# Mutating an antibody Fv against a MazG catalytic core domain protein

The target was an NTP pyrophosphohydrolase MazG putative catalytic core domain-containing protein from Pseudomonadota.

Target sequence: MNREQYLLVCLAEECAEVAQRVSKALRFGLDEIQPGQKLTNSQRITQELNDLAAVAEMLIADKSIDGLQRGAVDAKKAKVKAFMAYSVQCGTLTPESK

Starting Fv, numbered sequentially along each chain: VH: QVQLVQSGAEVKKPGASVKVSCKASGYTFTWYFIHWVRQAPGQGLEYMGWIYPEDGSTNYAQKFQGRVTMTRDTSISTVYMEVRRLRSDDTAVYYCATGYNGKSVWGQGTLVTVSS VL: DIVMTQSPSSLSASVGDRVTITCRASQNIGKRLHWYQHEPGKAPKLLIYAASKLGGGVTSRFSGSGSGTDFTLTISTLQPEDFATYYCLQLGNLPHTFGGGTKVDIK

All structures and outcomes here were predicted by computer, and none was measured in an assay.

## Light L91R

Light Leu91, in CDR-L3, rested against the target's Tyr86. With arginine there, the Fv was far less likely to bind, by the model, and had no reliable placement on the target. A long, charged side chain may have fitted poorly in a space suited to leucine.

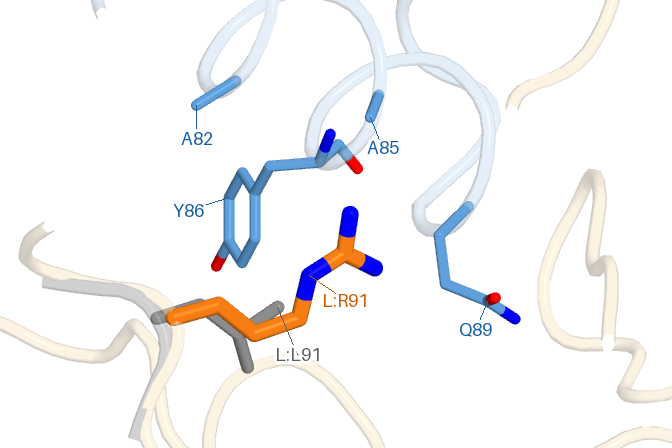
Light L91R near target Tyr86 and Gln89, overlaid on the earlier pose, with the old side chain gray, the new one orange and target residues blue. Throughout, dashed lines are the polar contacts of just the one model drawn; the description keeps to bonds found in a majority of the models.

## Heavy S104G

Heavy Ser104, in CDR-H3, only grazed target Gln89. The model judged the glycine mutant much less likely to bind and could not settle on a pose. So faint a contact hardly explains this, though glycine may have loosened the loop.

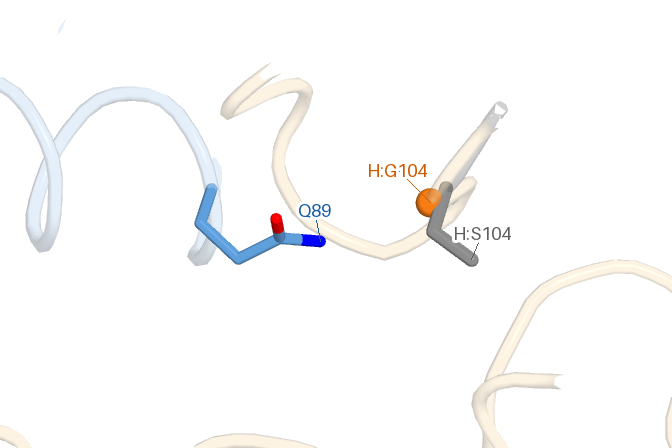
Heavy S104G beside target Gln89, overlaid on the earlier pose.

## Heavy Y100G + light R32L + light L91W

Heavy Tyr100 lay against target Pro95, light Arg32 against Phe83 and Tyr86, and light Leu91 against Tyr86. Changing all three made binding far less likely in the model, leaving no dependable pose. Lost packing or crowding by tryptophan could have been responsible, but the effects could not be separated.

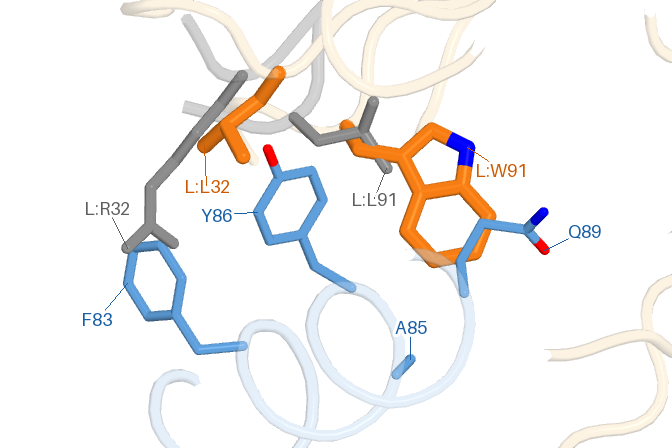
Light R32L + L91W near target Phe83, Ala85, Tyr86 and Gln89.

## Light L91Y

Here tyrosine replaced light Leu91, the neighbor of target Tyr86. The predicted chance of binding fell sharply, and the placement became uncertain. Aromatic rings can pair well, but this site may have been too confined for one.

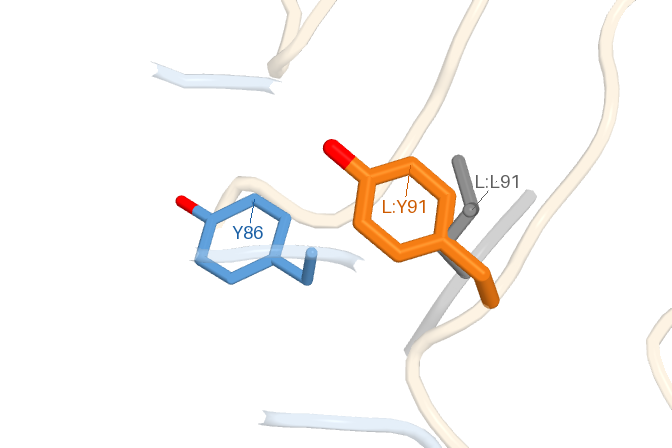
Light L91Y beside target Tyr86.

## Heavy Y52E

Heavy Tyr52, in CDR-H2, had no consistent contact with the target. The glutamate mutant was far less likely to bind, according to the model, which found no convincing pose. Direct contacts offered no explanation, although the ring may have supported the surrounding loops.

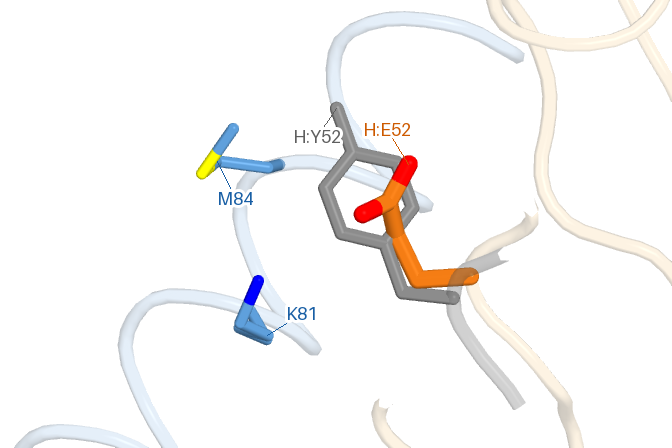
Heavy Y52E near target Lys81 and Met84.

## Light L91P

Proline was substituted for light Leu91, which touched target Tyr86. Binding became much less likely by prediction, with no trustworthy pose. Since arginine, tyrosine and proline had each done poorly alone, leucine's particular shape probably mattered here. The starting Fv remained the working design.

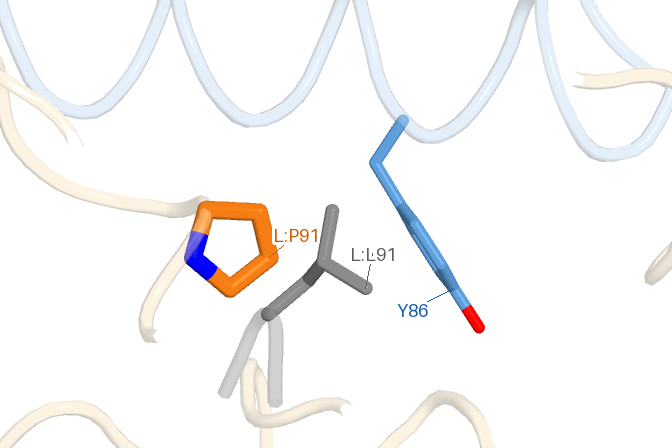
Light L91P beside target Tyr86.

## Heavy F33L + heavy Y100H + light R32Y

Heavy Phe33 touched target Lys81, Met84 and Ala85, heavy Tyr100 touched Pro95, and light Arg32 touched Phe83 and Tyr86. The model rated this mutant more likely to bind, and it became the working design.

Heavy Leu33 kept only Ala85, heavy His100 met Val88, and light Tyr32 retained both aromatic partners. Heavy Thr28 gained packing and hydrogen bonds with target Glu96, while heavy Ser57 stopped packing against Lys81 and light Leu91 lost Tyr86. A tyrosine among aromatic rings and a new hold on Glu96 were plausible benefits, but no single mutation could be credited.

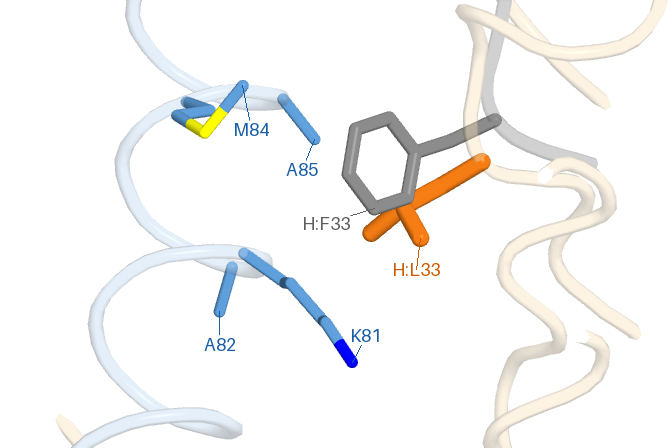
Heavy F33L near target Lys81, Ala82, Met84 and Ala85.

## Heavy S57Q

Heavy Ser57, in CDR-H2, formed a hydrogen bond with target Lys81. Glutamine made the Fv more likely to bind in the model and was carried forward.

Gln57 kept that bond, added one to the backbone of target Asp74, and lay against Ala78 and Lys81. Its longer side chain apparently reached parts of the helix that serine could not. This seemed to outweigh the loss of heavy Thr28's backbone hydrogen bond to Glu96.

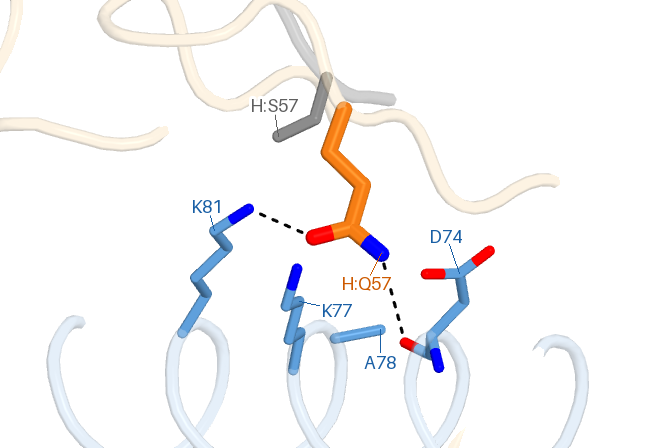
Heavy S57Q alongside target Asp74, Lys77, Ala78 and Lys81.

## Heavy Q57D + heavy N101D + light L94F

Heavy Gln57 contacted target Asp74, Ala78 and Lys81. Heavy Asn101 made backbone-to-backbone hydrogen bonds with Val88 and Gln89 and touched Gly91, while light Leu94 sat against Ala78, Lys79 and Ala82. This mutant was predicted to be far less likely to bind and could not be placed with confidence.

Aspartate at heavy 57 would shorten the reach and bring negative charge near Asp74, and phenylalanine might crowd the helix. Any of the three mutations could have contributed.

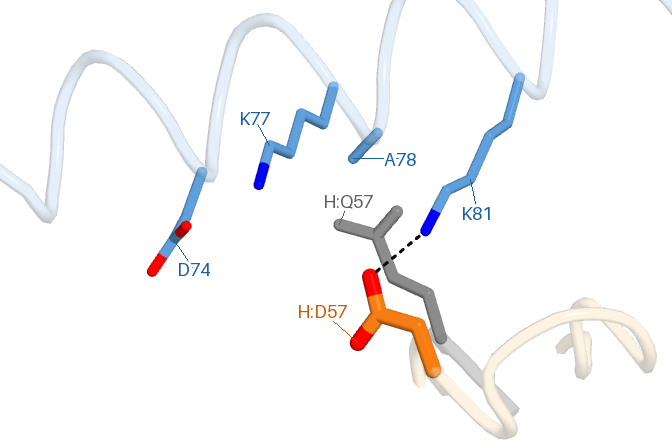
Heavy Q57D alongside target Asp74, Lys77, Ala78 and Lys81.

## Heavy W50M

In the working design, heavy Trp50 pressed against target Ala78 and Lys81. With methionine, the modelled likelihood of binding dropped steeply and no clear pose emerged. A flexible chain probably could not replace the broad ring that supported the lysine's hydrocarbon stem.

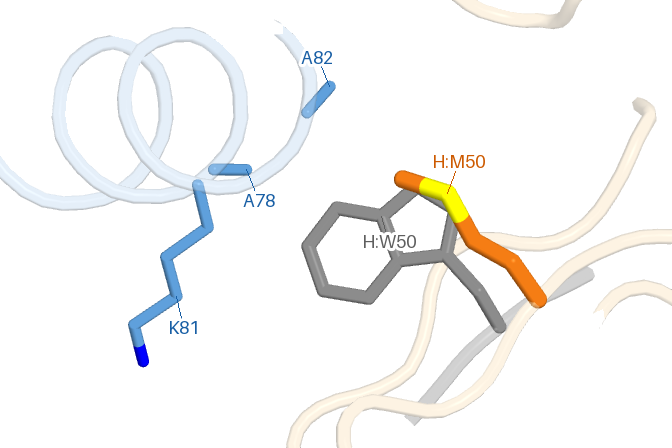
Heavy W50M near target Ala78, Lys81 and Ala82.

## Heavy Y52S

By this stage, heavy Tyr52 touched target Lys81. The serine mutant was less likely to bind, by the model, and was set aside.

Ser52 still touched Lys81, and light Leu91 regained Tyr86. However, heavy Thr28 lost its packing and hydrogen bond with target Glu96, and heavy Tyr32 lost its own bond to that residue. Together with the glutamate result, this suggested that the ring helped position the neighboring CDR-H1.

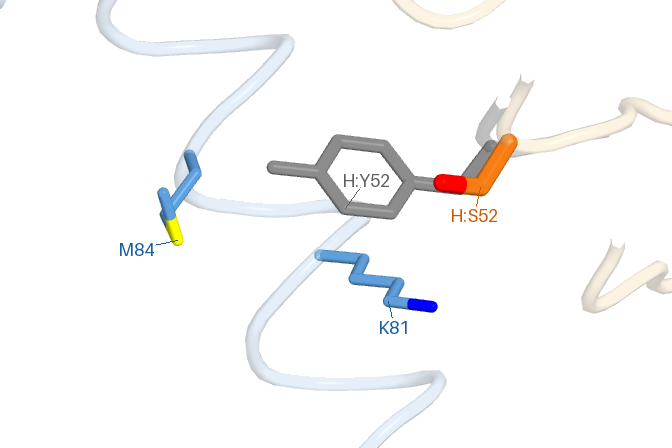
Heavy Y52S near target Lys81 and Met84.

## Heavy N101Y

Heavy Asn101 touched target Gly91 and bonded through its backbone to the backbones of Val88 and Gln89. Tyrosine left the Fv more likely to bind, by prediction, and joined the working design.

Tyr101 gave up those bonds and lay against Cys90 and Gly91. Heavy Ser104 gained a hydrogen bond to Gln89, heavy Thr28 recovered its backbone bond to Glu96, and heavy Leu33 reached Lys81. Packing was lost between heavy Tyr32 and Glu96 and between light His34 and Gln89. The ring probably covered the small residues at the helix end well, though the wider adjustments may also have helped.

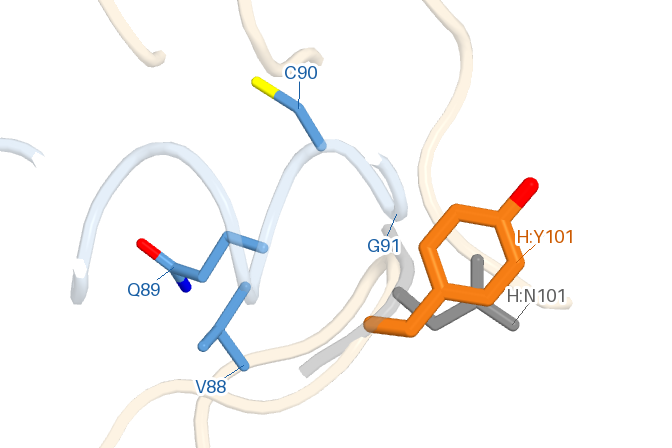
Heavy N101Y near target Val88, Gln89, Cys90 and Gly91.

## Heavy W31Y + heavy Y101P

Heavy Trp31, in CDR-H1, contacted target Pro95 and Glu96, and heavy Tyr101 covered Cys90 and Gly91. The model found the double mutant far less likely to bind.

Tyr31 touched only Glu96, and Pro101 met Val88 in place of the earlier partners. Proline removed the aromatic surface and may have distorted CDR-H3, but this mutant alone could not show which mutation was responsible.

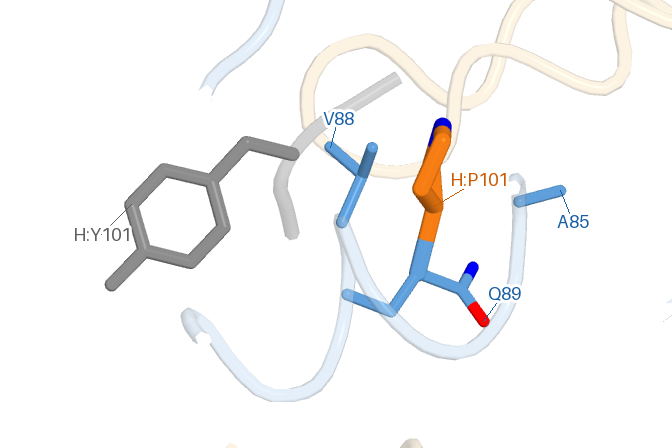
Heavy Y101P near target Ala85, Val88 and Gln89, with the old binder overlaid on the new pose.

## Heavy W31Y + heavy G102K

Heavy Trp31 lay against target Pro95 and Glu96, while heavy Gly102 shared a backbone-to-backbone hydrogen bond with Gln89. This pair was more likely to bind, in the model's estimate, and both mutations were kept.

Tyr31 and Lys102 preserved those same contacts, so the contacts did not explain the gain or which mutation supplied it. Tyr31 was evidently tolerated, which pointed to proline as the likelier problem in the previous mutant.

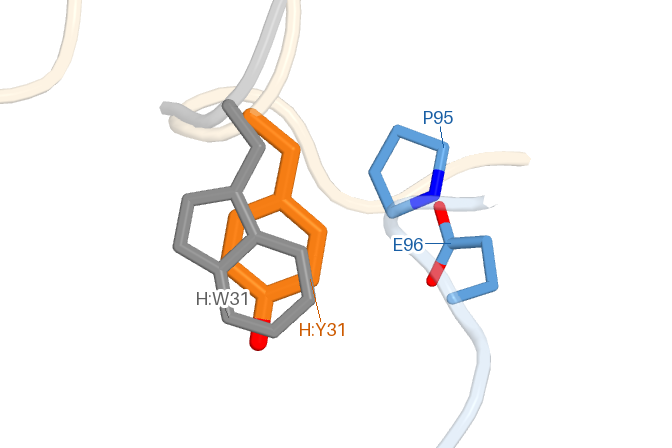
Heavy W31Y beside target Pro95 and Glu96.

## Heavy Y101T + light G92S

Heavy Tyr101 rested on target Cys90 and Gly91, and light Gly92 just brushed Phe83. Mutating both made the Fv much less likely to bind, by the model, and the working design stayed unchanged.

Thr101 made only faint contact with Gln89, as did light Ser92 with Lys79 and Phe83. The backbone hydrogen bonds from heavy Lys102 and Lys103 to Gln89 disappeared, and light Leu94 lost Ala82. Removing the ring may have unseated CDR-H3, though the serine could have contributed.

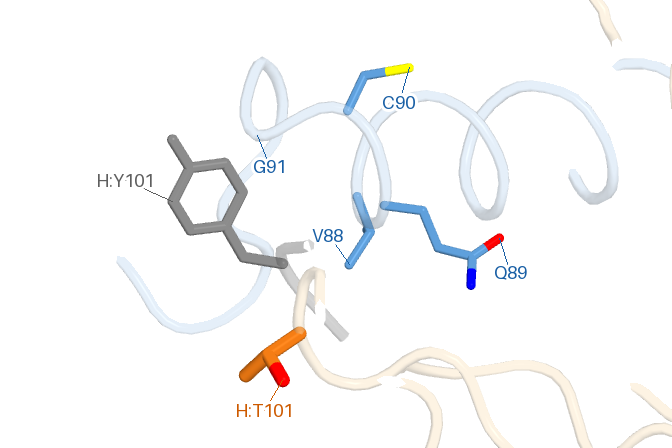
Heavy Y101T near target Val88, Gln89, Cys90 and Gly91.

## The final design and what the target favored

The best design carried heavy W31Y + F33L + S57Q + Y100H + N101Y + G102K and light R32Y. The model placed it confidently and found it far more likely to bind than the starting Fv.

Final sequence: VH: QVQLVQSGAEVKKPGASVKVSCKASGYTFTYYLIHWVRQAPGQGLEYMGWIYPEDGQTNYAQKFQGRVTMTRDTSISTVYMEVRRLRSDDTAVYYCATGHYKKSVWGQGTLVTVSS VL: DIVMTQSPSSLSASVGDRVTITCRASQNIGKYLHWYQHEPGKAPKLLIYAASKLGGGVTSRFSGSGSGTDFTLTISTLQPEDFATYYCLQLGNLPHTFGGGTKVDIK

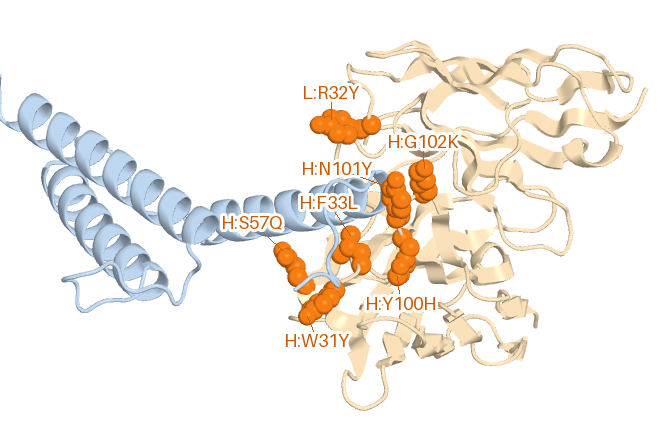
The final complex, with the target pale blue, the binder pale orange and side chains that differ from the start as orange spheres.

Along the target helix, the predictions favored surrounding Lys81 with aromatic rings at heavy 50 and 52, a salt bridge from heavy Asp55, and a long, neutral polar side chain at heavy 57 that also reached Asp74. Leucines at heavy 33 and light 94 covered the nearby alanines, and light Tyr32 met Phe83 and Tyr86.

At the helix end, the predictions favored a tyrosine at heavy 101 over Cys90 and Gly91, with heavy 102 to 104 and light His34 hydrogen bonding to Gln89. In the loop beyond, aromatic residues at heavy 31 and 32 lay against Pro95, while heavy Thr28 and Tyr32 bonded to Glu96.

The predictions argued against replacing light Leu91, removing the rings at heavy 50 or 52, or putting glycine at heavy 104. Aspartate at heavy 57 and aspartate, proline or threonine at heavy 101 also looked unfavorable, although each was tried only alongside other mutations.